The target is Activator of Hsp90 ATPase homologue 1/2-like C-terminal domain-containing protein, from Bacillales.

Target sequence: MTSQLSNVTKIRINKPAADVFEAFVDPDKLAQFWFAGSGRLEQGRTFIWRYEEYNAEVPIYIAELVQNERIVYHWGGENGGNLVTIKLYPEQPSTTVIEVTEQGFDANANSEQLRQDMIGNKEGWTYMLTCLKGYLEFGVKLRASLVF

Starting binder, a 93-residue minibinder: SFVGVLKAGLKKRFLELLAEAKDFPLDAAFDDIDIFATEILKYARKNGKSDEELQRIKDSLAKAKQQLHHLYPKEEERREFFQELREAAKAAQ

This is the structural model for those sequences.
């Protein structure tokens, strides 16, 4: 992984870490703000995430799952692409900072393509984290209003 | 990445639309969604699709147009998308 780049995207959510964690792990909750998942996440297994509006699906491999603290997965399955690390930092009983790191961008890629990929990546995570905040704090669904 | 997953899904949708239009002319330049949609409907009708099937294809094209503009807001990006689509469709044959 020499010459790999990453993005870090954060948001504060006024809910306990357990609520934020469960929103990703439980496919019924995940679907309210992001992907329709094939099952409840478990460490060491691959799941299918679907985004029906765009006719999209992707396997994701759960490399690590630490209750209320961390989720680590690969886009594209066990031998797939970028690695995503989701960390949860409690700030008192009712507030959590969620930090998403996606890594694996090829620093040797064409510089314009790399720039566009990194911008789009940050944009996508910012959008998803905003949808998560809307869902958890206010019970609103922002997912279908996406324009990039 | 998330956005990359969405882009791959949109490309897949366009390939499925091409499959609805047997004998669609892949060698003809198409770099505009309205021309693409017109040609898809023309060849789908020629292939014997019912009025109901044609309406479903039309609705799918309208949705695909909206999504194409969302993920590729610049005209140049959309032209490149159609070039890549044509290459992918040729490789699949």

Every structure and binding outcome described here is computed, not measured.

Once F2D+E16H is in the sequence, predicted affinity is far lower than for the starting binder, which remains the incumbent, or best design so far. In the binder's first helix, Phe2 rests against the target's Trp34, Phe35, Tyr51, Trp75 and Gly124. Asp2 hydrogen-bonds to Trp34 and Tyr51 but no longer reaches Trp75 or Gly124, and a carboxylate is probably costly to bury among aromatic rings. His16 drops the hydrogen bond that Glu16 makes to target Asn55. Binder Ser1 gains contacts, but Leu10 loses its backbone hydrogen bond to target Tyr54, and Lys12 lets go of Asn55. Either substitution could be responsible.

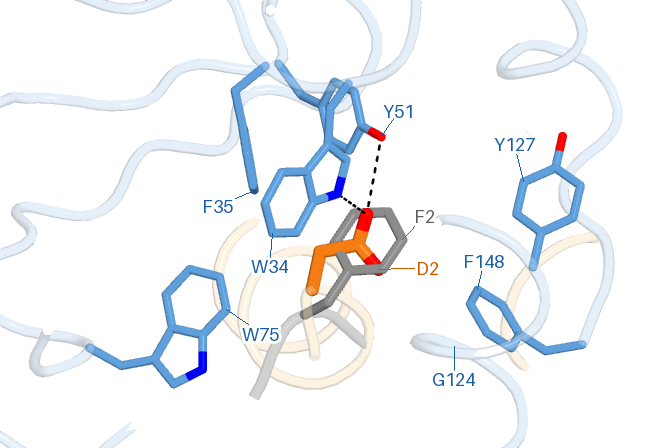
F2D beside target Trp34, Phe35, Tyr51 and Trp75, with the old side chain in gray, the new one in orange and target residues in blue. Only one of the repeated predictions is pictured each time, with dashes for its possible hydrogen bonds; a bond that most other predictions lack is treated as absent in the text.

The binder is changed by G9R, and the predicted result is impaired binding. Gly9, in helix 1, only grazes target Tyr54, Asn55 and Ala56. Arg9 lies against Asn55 and Ala56 and hydrogen-bonds to the Asn55 backbone. However, binder Val5 leaves target Phe35 and Trp75, and the Leu10 backbone bond to Tyr54 disappears. The long side chain seems to make room for itself at its neighbours' expense, so Gly9 stays.

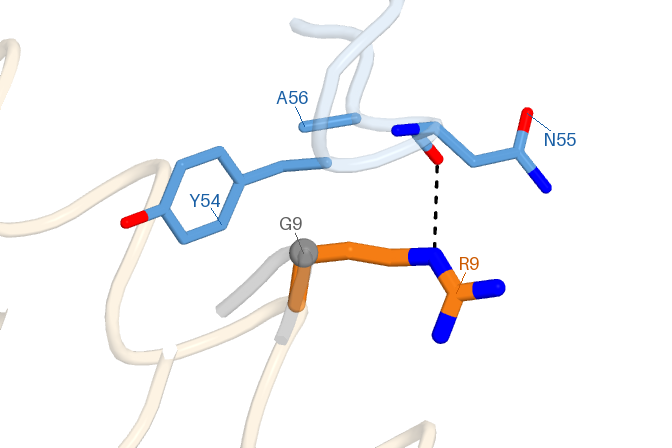
G9R with target Tyr54, Asn55 and Ala56.

Q67K is likely neutral for binding, relative to the incumbent. Gln67, in binder helix 3, hydrogen-bonds to the backbone of target Glu53 and touches Tyr54. Lys67 leans on both residues without that bond. A positive charge near the glutamate may compensate, or the bond may be worth little. Gln67 is retained.

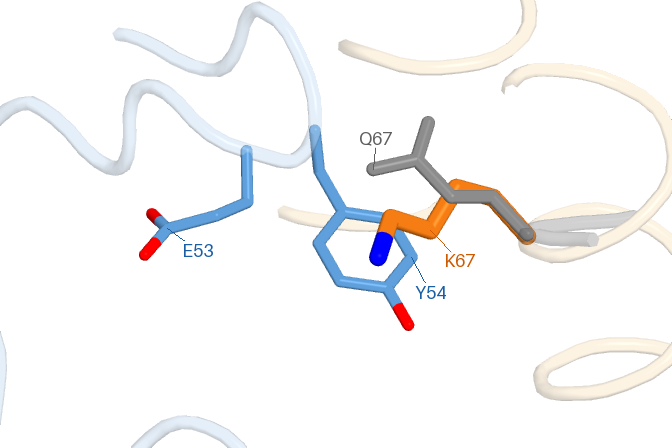
Q67K with target Glu53 and Tyr54.

With V3I+L10F in the sequence, computed affinity is about the same. In helix 1, Val3 contacts target Phe148, whereas Ile3 contacts Gly124. Phe10 preserves the backbone hydrogen bond that Leu10 makes to target Tyr54, although binder Lys12 loses its hold on Asn55. Both positions remain hydrophobic, which may limit the disturbance, but opposing effects could also cancel. The incumbent stands.

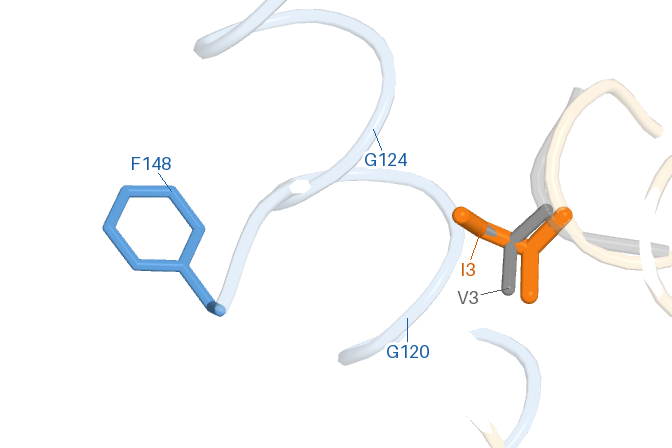
V3I with target Gly120, Gly124 and Phe148.

The next mutant carries L71M, with no net effect predicted for binding. Leu71, in helix 3, sits against target Tyr54 and Phe148, and Met71 does the same. These rings appear to accept either a branched or a flexible nonpolar side chain of this size. The binder keeps Leu71.

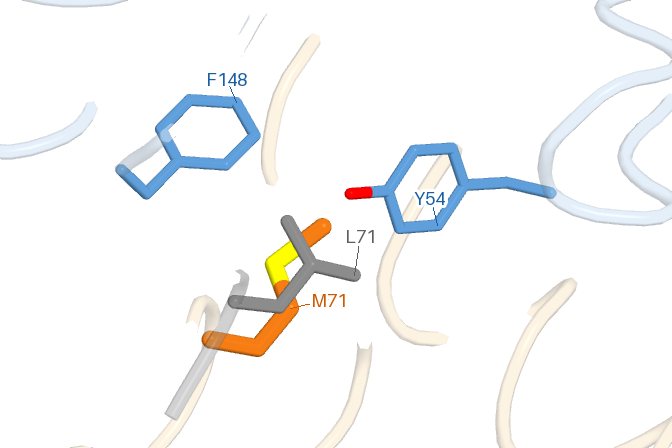
L71M with target Tyr54 and Phe148.

S1R+L10V is expected to be detrimental to binding. Ser1, at the binder's N-terminus, hardly meets the target, while Arg1 lies on target Trp75 and forms a backbone hydrogen bond with Glu102. Binder Phe2 and Val5 both lose Trp75, perhaps displaced by the arginine. Val10 touches target Tyr54 but lacks the backbone bond of Leu10, and its beta-branched shape is less suited to a helix. The two effects cannot be separated, and neither substitution is kept.

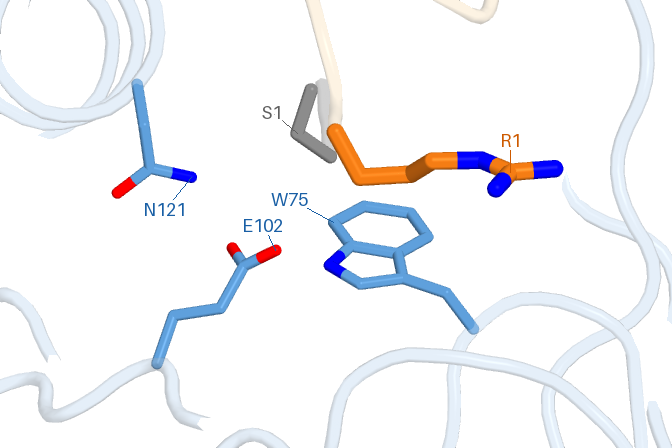
S1R with target Trp75, Glu102 and Asn121.

Once R13Q is introduced, predicted affinity is essentially unchanged. Arg13, in helix 1, hydrogen-bonds to the backbone of target Glu53 and rests on Asn55. The shorter Gln13 still touches Asn55 but bonds to the Tyr54 backbone, while binder Lys63 takes over at Glu53. This looks like an even trade of polar contacts, and the incumbent is not replaced.

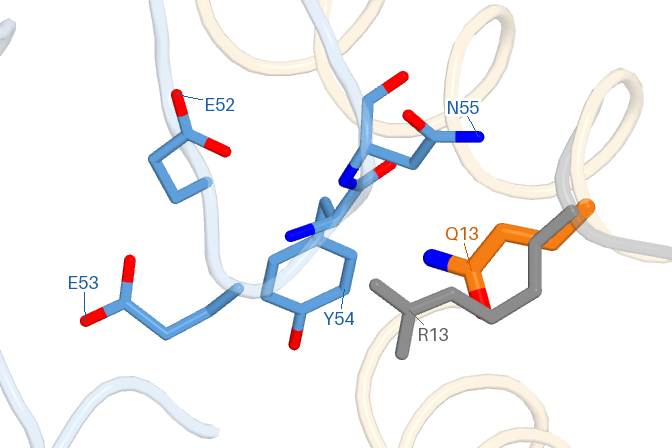
R13Q with target Glu52, Glu53, Tyr54 and Asn55.

The binder is changed by L6Y, and modelled binding weakens. Tyr6 contacts target Tyr51 and Tyr54, just as Leu6 does, but the start of helix 1 rearranges. Binder Phe2 exchanges target Phe35 and Tyr51 for Glu102, Trp125 and Met128, and Val3 comes away from Phe148. The larger ring probably prevents the helix from seating as before. Leu6 stays.

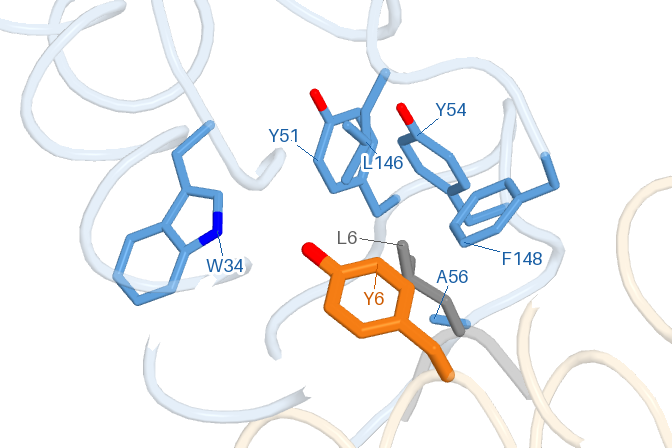
L6Y with target Trp34, Tyr51, Tyr54 and Phe148.

L6A+L10E is likely very detrimental to binding, relative to the incumbent. The mutant has no reliably modelled position on the target, so its contacts cannot be read. Alanine plausibly leaves a gap where Leu6 meets target Tyr51 and Tyr54, and glutamate places a charge at the residue whose backbone bonds to Tyr54. Their separate costs are unknown, and both are discarded.

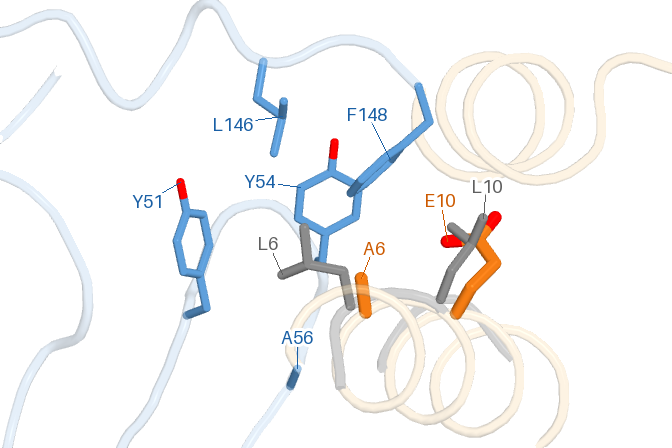
L6A+L10E with target Tyr51, Tyr54, Ala56 and Phe148.

With G9Y in the sequence, computed affinity is much lower. Unlike glycine, Tyr9 spreads over target Asn55, Ala56 and Glu57 and hydrogen-bonds to the Glu57 backbone. Meanwhile binder Val5 loses Phe35, and Leu10 and Lys12 lose their bonds to the backbones of Tyr54 and Asn55. As with arginine, bulk here seems to push helix 1 away from its partners. Gly9 is retained.

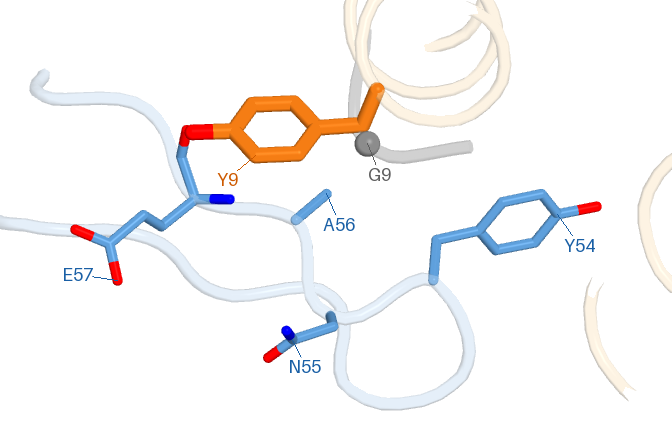
G9Y with target Tyr54, Asn55, Ala56 and Glu57.

The next mutant carries V3I+H70N, and the predicted result is enhanced binding. Ile3 keeps the contact of Val3 with target Phe148 and adds Gly124. In helix 3, His70 simply rests on target Val147. Asn70 keeps that contact, hydrogen-bonds to Tyr54 and the Leu146 backbone, and pairs backbone to backbone with Phe148. Its compact amide, both donor and acceptor, appears well suited to the target's C-terminal tail. Neither substitution is tested alone, so the credit belongs to the pair. This mutant becomes the incumbent.

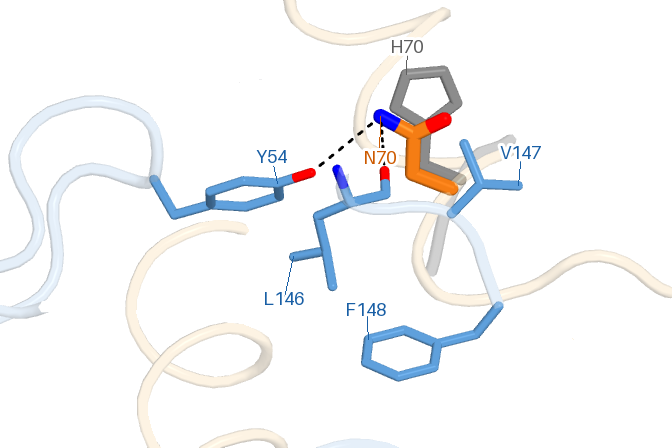
H70N with target Tyr54, Leu146, Val147 and Phe148.

R13S is expected to be beneficial for binding, relative to the new incumbent. In this background, binder Arg13 only lies against target Asn55, with no bond to Glu53. Ser13 hydrogen-bonds to Asn55 itself. A short hydroxyl side chain may make its bond at less cost in flexibility than arginine or the glutamine tried earlier. The incumbent now carries R13S along with V3I+H70N.

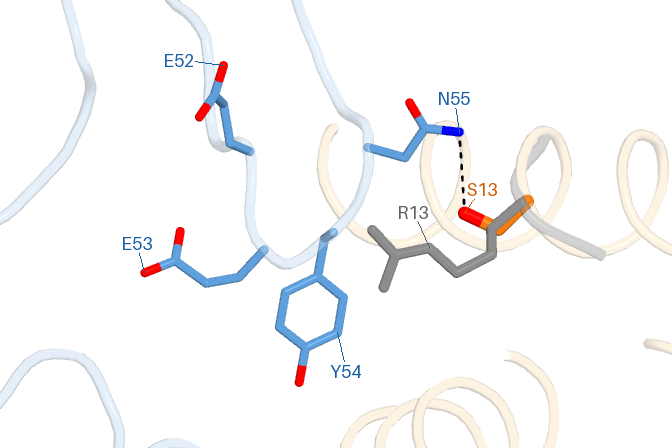
R13S with target Glu52, Glu53, Tyr54 and Asn55.

Once V5I is added, predicted affinity stays about level. Ile5, in helix 1, meets target Phe35, Val58 and Trp75 as Val5 does, while binder Phe2 loses Trp75. The patch seems to accommodate an extra carbon without rewarding it, and Val5 remains.

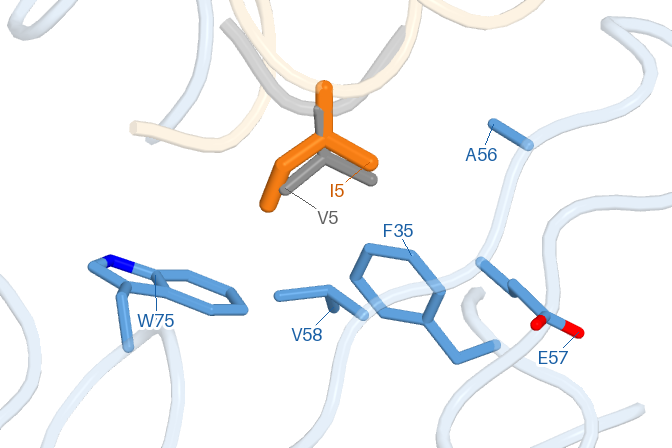
V5I with target Phe35, Val58 and Trp75.

The binder is changed by F2P+L10K, and severe impairment is predicted. No dependable bound arrangement emerges. Proline removes the ring that, in the incumbent, contacts target Trp34, Phe35, Tyr51, Trp75, Gly124 and Tyr127. Lysine introduces a charge where Leu10 bonds to the Tyr54 backbone. Either could plausibly unseat helix 1, and neither is carried forward.

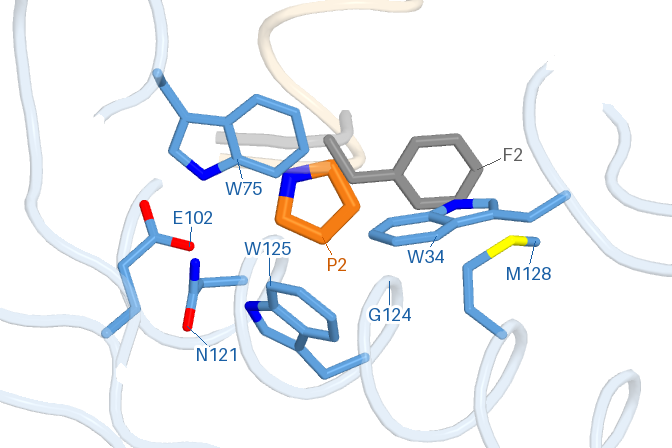
F2P with target Trp34, Trp75, Gly124 and Trp125.

L10R is likely highly detrimental to binding, relative to the incumbent. Arg10 touches target Tyr54, but the backbone hydrogen bond is gone. Binder Asn70 also loses its bond to Tyr54, and Pro73, in a loop, leaves target Phe148, which Leu6 now touches. This single substitution suggests that the side chain at position 10 helps align both helices with Tyr54, even though the direct contact of Leu10 is through its backbone. Leu10 stays.

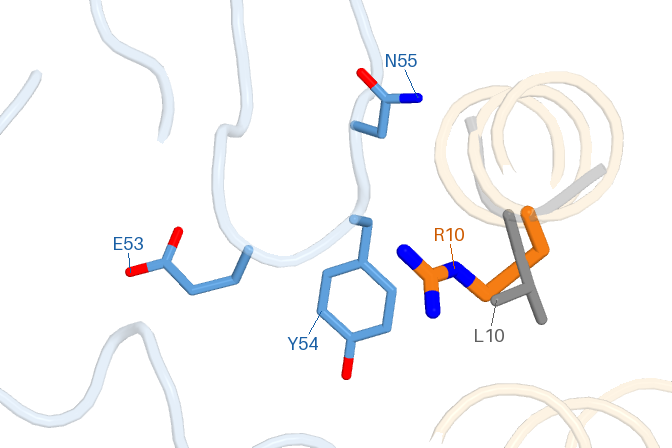
L10R with target Glu53, Tyr54 and Asn55.

The best design overall carries V3I+R13S+H70N. It is predicted to bind far better than the starting binder, with a confidently modelled interface.

Final sequence: SFIGVLKAGLKKSFLELLAEAKDFPLDAAFDDIDIFATEILKYARKNGKSDEELQRIKDSLAKAKQQLHNLYPKEEERREFFQELREAAKAAQ

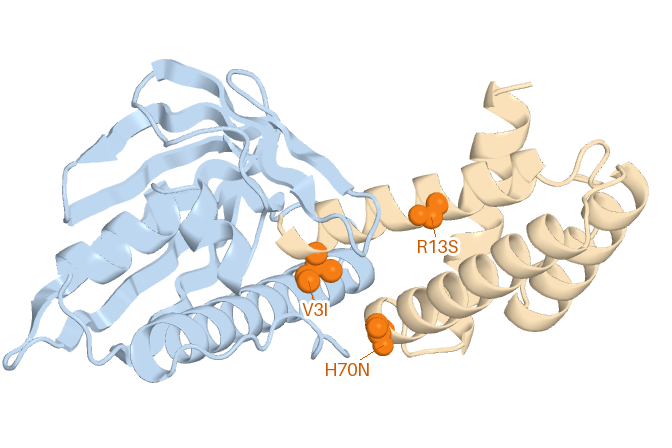
The final complex, with the target in pale blue, the binder in pale orange and the side chains that differ from the start as orange spheres.

The predictions favor a binder whose first helix lays nonpolar side chains on the target's aromatic surface. That means Phe2 among target Trp34, Phe35, Tyr51 and Trp75, valine or isoleucine at position 5, and Leu6 against Tyr51 and Tyr54. They favor glycine over bulky residues at position 9, and leucine, or possibly phenylalanine, at position 10, preserving the backbone bond to Tyr54. Target Asn55 takes polar partners in binder Lys12, Ser13 and Glu16. At the target's tail, the favored combination is Ile3 with Asn70, supported by leucine or methionine at position 71, while position 67 accepts glutamine or lysine.

The predictions disfavor tyrosine at position 6 and arginine at position 10. Every mutant that replaces Phe2 or puts a charge at position 10 fares much worse, though most carry a second substitution. Above all, they warn against adding local contacts that cost helix 1 its existing fit against the aromatic surface and the Tyr54 and Asn55 loop.